# Mutating an antibody Fv against Apoptosis inhibitor 5

The starting design is an antibody Fv that sits on a mostly helical segment of Apoptosis inhibitor 5. All structures and binding effects described here are computed, and none has been measured at the bench.

Target: MPTVEELYRNYGILADATEQVGQHKDAYQVILDGVKGGTKEKRLAAQFIPKFFKHFPELADSAINAQLDLCEDEDVSVSL

Starting Fv: VH: QVQLQQSGAELVKPGASVKLSCKASGYSITNQYLYWVKQRPGQGLEWIGEIYAGYETTNFNEKFKSKATLTVDKSSSTAYMQLSSLTSEDSAVYYCTRGPLMAYWGQGTLVTVSA VL: DIQMTQSPASLSVSVGETVTITCRASENIDDELAWYQQKQGKSPQLLVYAADLLGDGVPSRFSGSGSGTQYSLKINSLQSEDFGSYYCQHLGWTSSTFGGGTKLEIK

Backbone model:
């Protein structure tokens, strides 16, 4: 499971990729896996997942399921 | 190496507007958060607001919502902040910095509002 | 808006001492807390993010701690280059607030 540090690092990979964001599927997968972490990782994943969603059509179902899991998560929902 | 180069010092009259720039080099800002921070002489830091360049969405400190306008030009990798209806309270150094971690800061732009 | 109360406002200390600066948030901020150093005439530099993670290149004598509403920055064995101002910051999803700052001066 990714740490907060790993989530920020992989976000940076995507943010710096410019026209080639979609080639960094491994980085987006790390962000998706943040939904399996603790409260801090889930909050970061909830913020980061939608920022790059349109660049990863082959991961769209996984991203939608991850966001639905976060919407139902007591740790994230209660904190909002 | 990432660098943020800010525009030069501004001397302006009360009531005028000024547009400050923040140019990124060494990377594109297309999918970056850009933040703006105010610091009056001898005082602390104030967060003005942010723009996510990918969708050009903004969030502001309530204090600055009517004062500041944030924009980006992705093709030149440049973020802008316009300050309107300037008063002496707007005299400060203004920093840009990039997110989501504010690890890279511009050198600051001094704005002086004087009659 | 979240309020950040930082203390002390200033501190006079000698090289080699250990310093602790505190920051209190008006509500739980879930470790969304950063620390910055600003030397006179310079831009701020990130020291700590996520309450306890060191920024790149930051010396290990700096450490962050805390949770909920109470956070601290500790500087072990203070060096001469550590004098300056320190700021805590809540950096949330849509908003941010800096603490009032702590000026660290040589005794």
């Amino acid at each position: 499971m990714p740490t907060v540090e790993e989530l920020y690092r992989n976000y940076g990979i995507l943010a710096d990729a410019t026209e080639q964001v979609g080639q960094h599927k491994d980085a987006y997968q790390v962000i998706l896996d943040g939904v399996k972490g603790g409260t801090k990782e889930k909050r970061l994943a909830a913020q980061f997942i939608p920022k790059f969603f349109k660049h990863f059509p082959e991961l769209a179902d996984s991203a939608i399921n991850a966001q639905l899991d976060l919407c139902e998560d007591e740790d994230v929902s209660v904190s909002l | 190496q990432v660098q943020l180069q800010q525009s030069g010092a501004e001397l302006v009259k009360p009531g005028a507007s000024v547009k400050l720039s923040c140019k990124a080099s060494g990377y594109s800002i297309t999918n970056q958060y850009l933040y703006w921070v105010k610091q009056r002489p001898g005082q602390g830091l104030e967060w003005i607001g942010e723009i996510y360049a990918g969708y050009e969405t903004t969030n502001f400190n309530e204090k600055f919502k009517s004062k500041a306008t944030l924009t980006v030009d992705k093709s030149s990798s440049t973020a802008y902040m316009q300050l309107s209806s300037l008063t002496s309270e707007d005299s400060a150094v203004y920093y840009c910095t990039r997110g989501p971690l504010m690890a890279y800061w511009g050198q600051g732009t001094l704005v002086t509002v004087s009659a | 808006d979240i309020q950040m109360t930082q203390s002390p406002a200033s501190l006079s200390v000698s090289v080699g001492e250990t310093v602790t600066i505190t920051c209190r948030a008006s509500e739980n901020i879930d470790d969304e807390l950063a620390w910055y150093q600003q030397k006179q005439g310079k831009s701020p530099q990130l020291l700590v993010y996520a309450a306890d993670l060191l920024g790149d290149g930051v010396p290990s004598r700096f450490s962050g701690s805390g949770s909920g509403t109470q956070y601290s920055l500790k500087i072990n064995s203070l060096q001469s280059e550590d004098f300056g101002s320190y700021y805590c910051q809540h950096l949330g999803w849509t908003s941010s607030t800096f603490g009032g700052g702590t000026k660290l001066e040589i005794k």

Residues are numbered sequentially along each chain, and binder residues are marked VH or VL. VH CDR-H1 lies against target A15, D16 and T18, while tyrosines from CDR-H1 and CDR-H2 gather around target K51. CDR-H3 covers target Y8, Y11 and F48 and forms a salt bridge to target D16. Acidic residues in VL CDR-L1 pair with target K40 and R43, CDR-L2 meets target V4 and E5, and CDR-L3 rests near target Q47.

Each trial mutates the incumbent, the best design so far, and is compared with it.

## Trial 1: VL L53D

With VL L53D, predicted affinity falls sharply. The leucine in CDR-L2 rests on target V4 and E5, whereas the variant cannot be placed reliably on the target. Losing a hydrophobic contact and putting an acid beside target E5 are plausible causes. The starting design remains the incumbent.

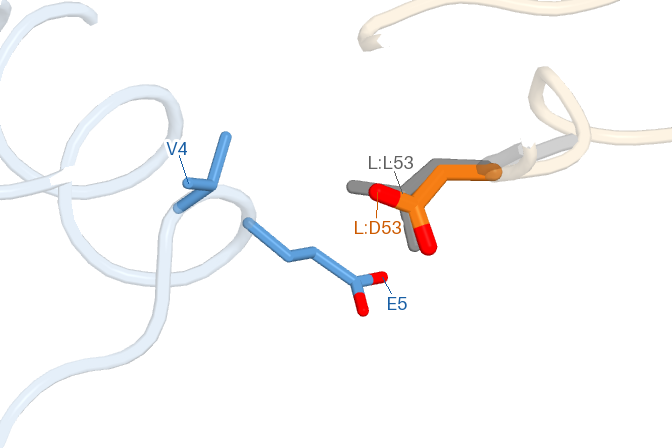
VL L53D, overlaid on the earlier pose near target V4 and E5, with the old side chain gray, the new one orange and target residues blue. Only one of the repeated predictions is pictured each time, with dashes for its possible hydrogen bonds; the text follows the consensus of the predictions, so the two can differ.

## Trial 2: VH Y27S/S28D

VH Y27S/S28D decreases predicted affinity. In CDR-H1, VH S27 touches target D16 where the tyrosine had no stable contact, but VH D28 only grazes target A15, A17 and T18, giving up the serine's packing on T18. VH Q32 also loses its hydrogen bond to target D16. The loop may be shifting, though neither mutation can be blamed individually. Both are dropped.

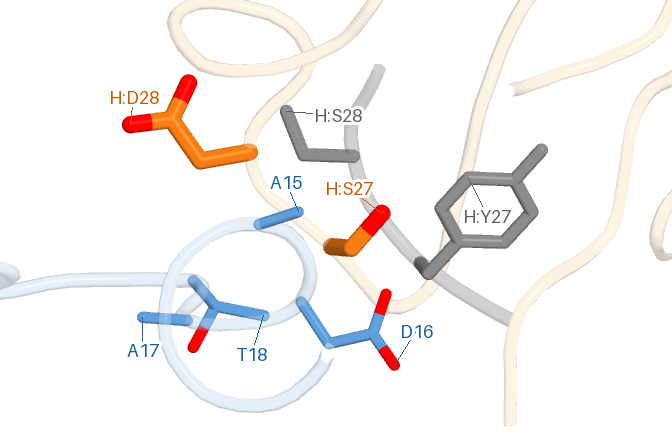
VH Y27S/S28D beside target A15, D16, A17 and T18.

## Trial 3: VH Y52Q/R98K

The VH Y52Q/R98K variant is less likely to bind, by the model. In CDR-H3, lysine preserves the arginine's salt bridge to target D16. In CDR-H2, the tyrosine lies against target K51 and hydrogen-bonds to its backbone, while glutamine hardly reaches it. The contacts point toward VH position 52, but the pair does not separate the effects, and it is discarded.

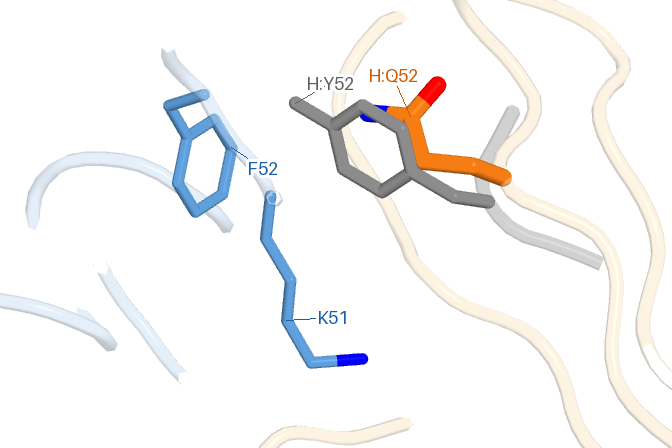
VH Y52Q near target K51 and F52, with the old binder overlaid on the new pose.

## Trial 4: VH Y52Q

Predicted affinity also falls with VH Y52Q alone. Glutamine makes no lasting target contact, and VH Y55 stops packing on target K51. The ring probably supplies a flat surface for the lysine's aliphatic stem that a flexible amide cannot. VH Y52 stays.

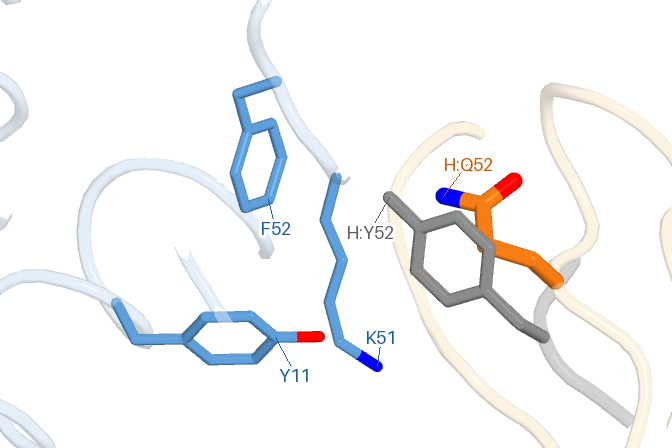
VH Y52Q with target Y11, K51 and F52.

## Trial 5: VL D30W

VL D30W increases predicted affinity. The CDR-L1 aspartate forms a salt bridge with target R43; tryptophan gives that up and spreads across target T39, R43 and D75. Broad packing, perhaps with a cation–π contribution from the arginine, seems to outweigh the lost charge pair and some lost contacts at VH Y55 and VL L53. VL E32 still offers target R43 an acid. This variant becomes the incumbent.

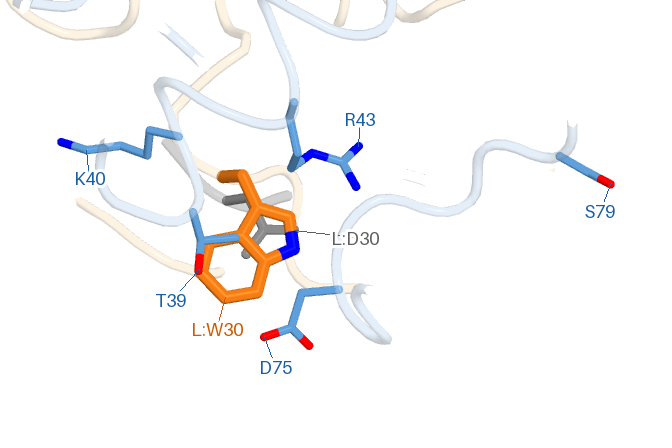
VL D30W among target T39, K40, R43, D75 and S79.

## Trial 6: VH N31G/Y33W

For VH N31G/Y33W, predicted affinity decreases. In the incumbent, VH N31 hydrogen-bonds to the backbone of target A17 and T18, whereas glycine only brushes this region. VH W33 packs on target K51 as the tyrosine does. The missing amide is a reasonable suspect, although the larger ring could also contribute. Neither mutation is kept.

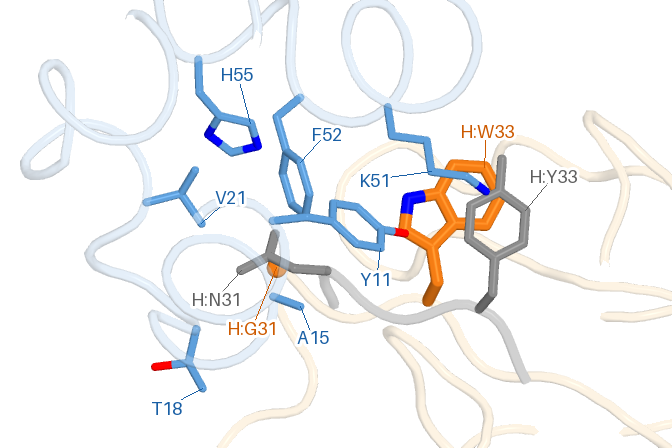
VH N31G/Y33W near target Y11, A15, T18, K51 and F52.

## Trial 7: VH L101M and VL W30D

Combining VH L101M with VL W30D brings a large fall in predicted affinity. Methionine in CDR-H3 keeps the leucine's contact with target Y8. The restored aspartate regains its salt bridge to target R43 but leaves target T39 and D75 uncovered. Trial 5 suggests that losing the tryptophan explains at least part of the fall, while the methionine's share is unknown. The incumbent stands.

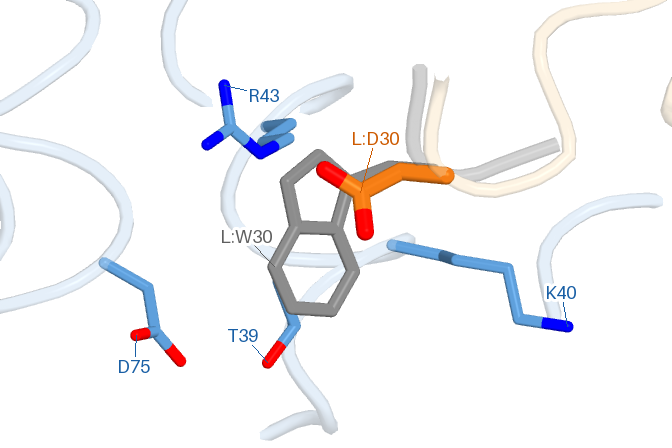
VL W30D with target T39, K40, R43 and D75.

## Trial 8: VL D31E

VL D31E leaves predicted affinity about the same. Both acids pack against target K40 and form a salt bridge with it, so the flexible lysine apparently accommodates either length. VL D31 is retained.

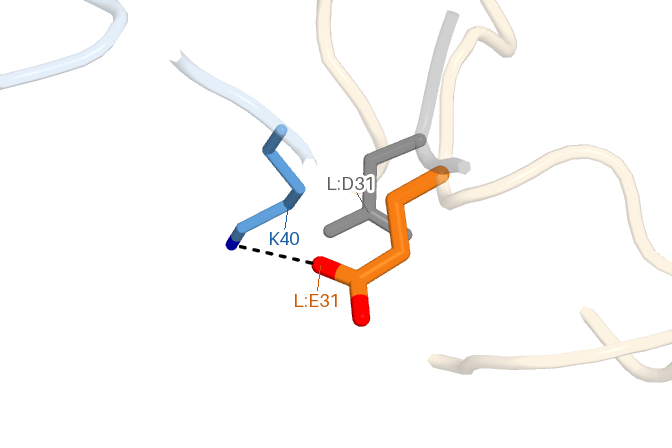
VL D31E beside target K40.

## Trial 9: VH Y33D

Predicted affinity rises with VH Y33D. Where the CDR-H1 tyrosine only packs on target K51, aspartate forms a salt bridge with it and a hydrogen bond to target Y11. Nearby, VH Y55 packs on target K51 again, and the VH G54 backbone hydrogen-bonds to target K54. The target lysine seems best served by an acid for its charge and CDR-H2 rings for its stem. VH D33 joins VL W30 in the incumbent.

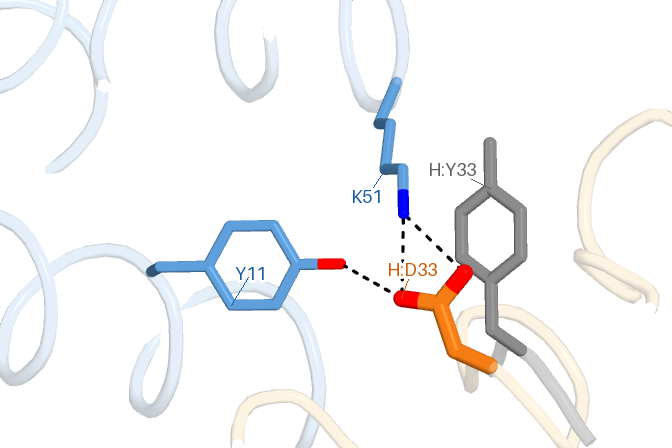
VH Y33D with target Y11 and K51.

## Trial 10: VL W93L

With VL W93L, predicted affinity holds roughly steady. Leucine in CDR-L3 keeps the tryptophan's contacts with target Q47, S79 and L80 but no longer reaches target A46. A large ring appears unnecessary here. The mutation is not carried forward.

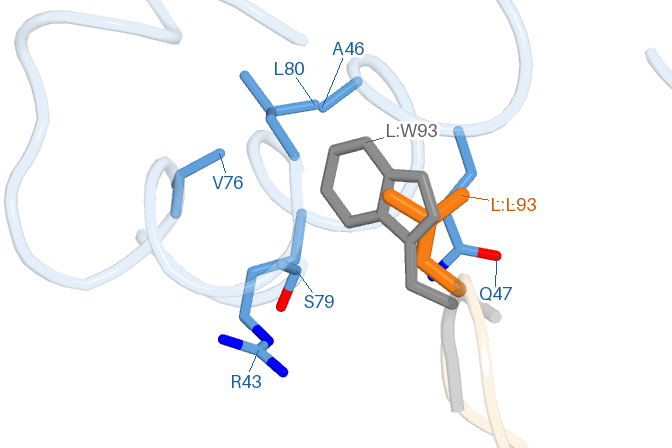
VL W93L near target A46, Q47, S79 and L80.

## Trial 11: VL L53I

VL L53I makes no clear difference to predicted affinity. Isoleucine rests on target E5 just as leucine does in the incumbent. Read alongside trial 1, this suggests that nonpolar character matters more than branching. VL L53 stays.

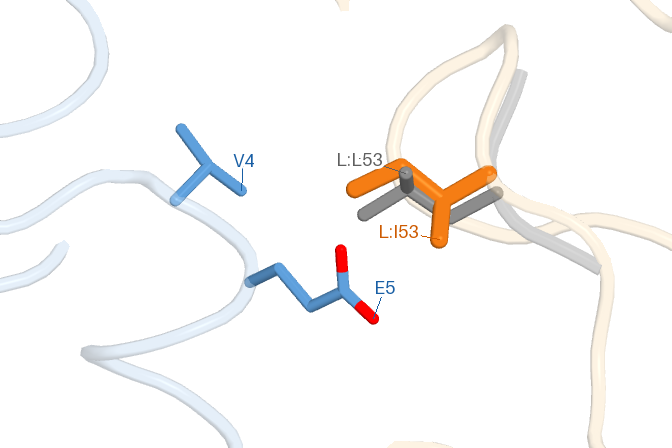
VL L53I beside target V4 and E5.

## Trial 12: VL Y49W

The VL Y49W variant is about as likely to bind as the incumbent, by the model. At this framework position, both rings pack on target Y8, and tryptophan also reaches target E5. The added contact yields no evident benefit, and the tyrosine is retained.

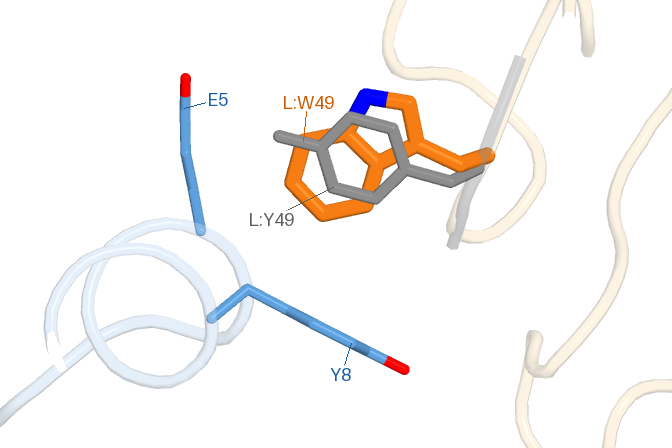
VL Y49W with target E5 and Y8.

## Trial 13: VL L91H

Predicted affinity is essentially unchanged by VL L91H. Neither side chain at this CDR-L3 position makes a persistent target contact, which probably explains the tolerance. The incumbent keeps its leucine.

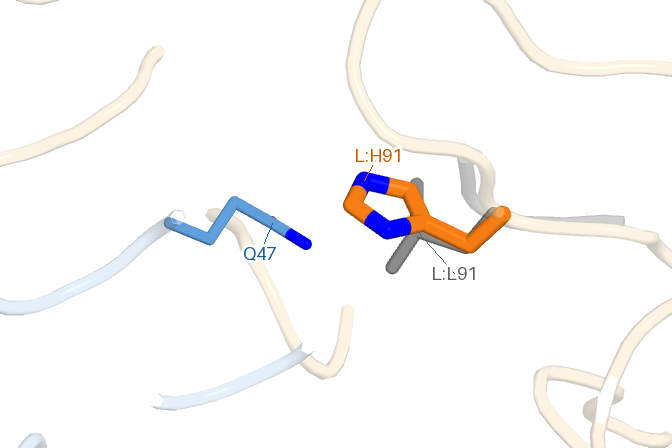
VL L91H near target Q47.

## Trial 14: VH L101P and VL W93N

Together, VH L101P and VL W93N increase predicted affinity. Proline maintains the packing on target Y8 and may stiffen CDR-H3. Asparagine stays against target Q47, gives up the tryptophan's packing on target A46, S79 and L80, and hydrogen-bonds to the S79 backbone.

CDR-H1 contacts shift too: VH N31 trades its backbone partner at target T18 for L14 and A15, and VH Q32 loses hydrogen bonds to target A15 and D16. Neither mutation is tested alone, so the gain belongs to the pair. Both enter the incumbent.

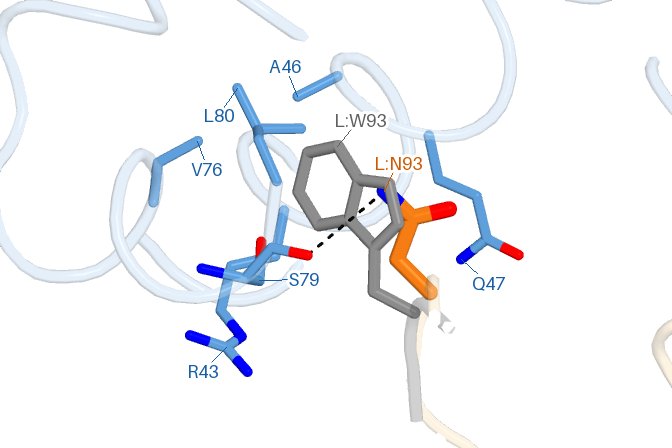
VL W93N near target A46, Q47, S79 and L80.

## Trial 15: VL E32L

VL E32L makes the Fv much less likely to bind, by the model. The CDR-L1 glutamate forms a salt bridge with target R43, while leucine instead packs on target L44. VH N31 also loses hydrogen bonds, although other CDR-H1 contacts appear. With tryptophan at VL position 30, removing the glutamate probably leaves the arginine covered but without a binder countercharge. VL E32 stays.

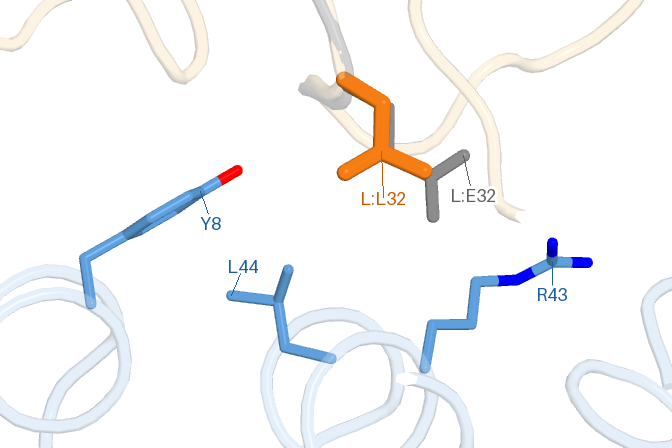
VL E32L with target Y8, R43 and L44.

## Trial 16: VH S28H

After VH S28H, predicted affinity is about level with the incumbent's. Serine only skims target A17, whereas histidine packs on target T18 and hydrogen-bonds to its backbone. The contacts do not explain why this brings no gain. The mutation is not adopted.

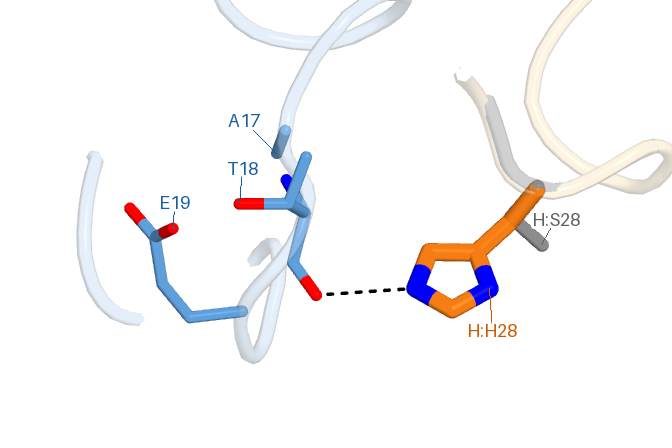
VH S28H beside target A17, T18 and E19.

## The resulting design

The best design overall comes from trial 14 and carries VH Y33D/L101P and VL D30W/W93N. Its predicted affinity is much higher than the starting design's, and its interface is modelled with confidence.

Final Fv: VH: QVQLQQSGAELVKPGASVKLSCKASGYSITNQDLYWVKQRPGQGLEWIGEIYAGYETTNFNEKFKSKATLTVDKSSSTAYMQLSSLTSEDSAVYYCTRGPPMAYWGQGTLVTVSA VL: DIQMTQSPASLSVSVGETVTITCRASENIWDELAWYQQKQGKSPQLLVYAADLLGDGVPSRFSGSGSGTQYSLKINSLQSEDFGSYYCQHLGNTSSTFGGGTKLEIK

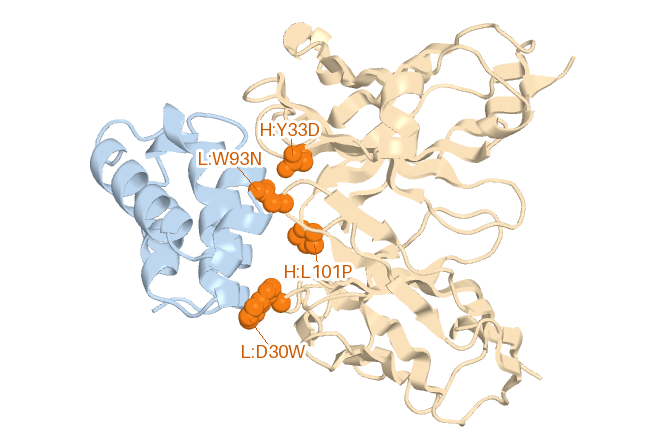
The final complex, with the target pale blue, the binder pale orange and the side chains that differ from the start as orange spheres.

## What this target wants from a binder

The predictions favor meeting target K51 and R43 each with both an acid and an aromatic ring. Target K51 takes VH D33 and Y52, with VH Y55 alongside. Target R43 takes VL E32 and W30, whose ring also covers target T39, K40 and D75. Target K40 accepts either acid at VL position 31, and target D16 pairs with VH R98.

Around these charge pairs, the favored design covers target Y8 and Y11 with VH P100, VH P101 and an aromatic at VL position 49. It keeps leucine at VL position 53, where isoleucine does about as well. The amides of VH N31 and VL N93 bond to the target backbone, though their individual value is unresolved.

The predictions argue against an acid at VL position 53 beside target E5, against trading VH Y52 for glutamine, and against replacing VL E32 with leucine. Extra contact alone, as with VL W49 or VH H28, brings no clear predicted gain.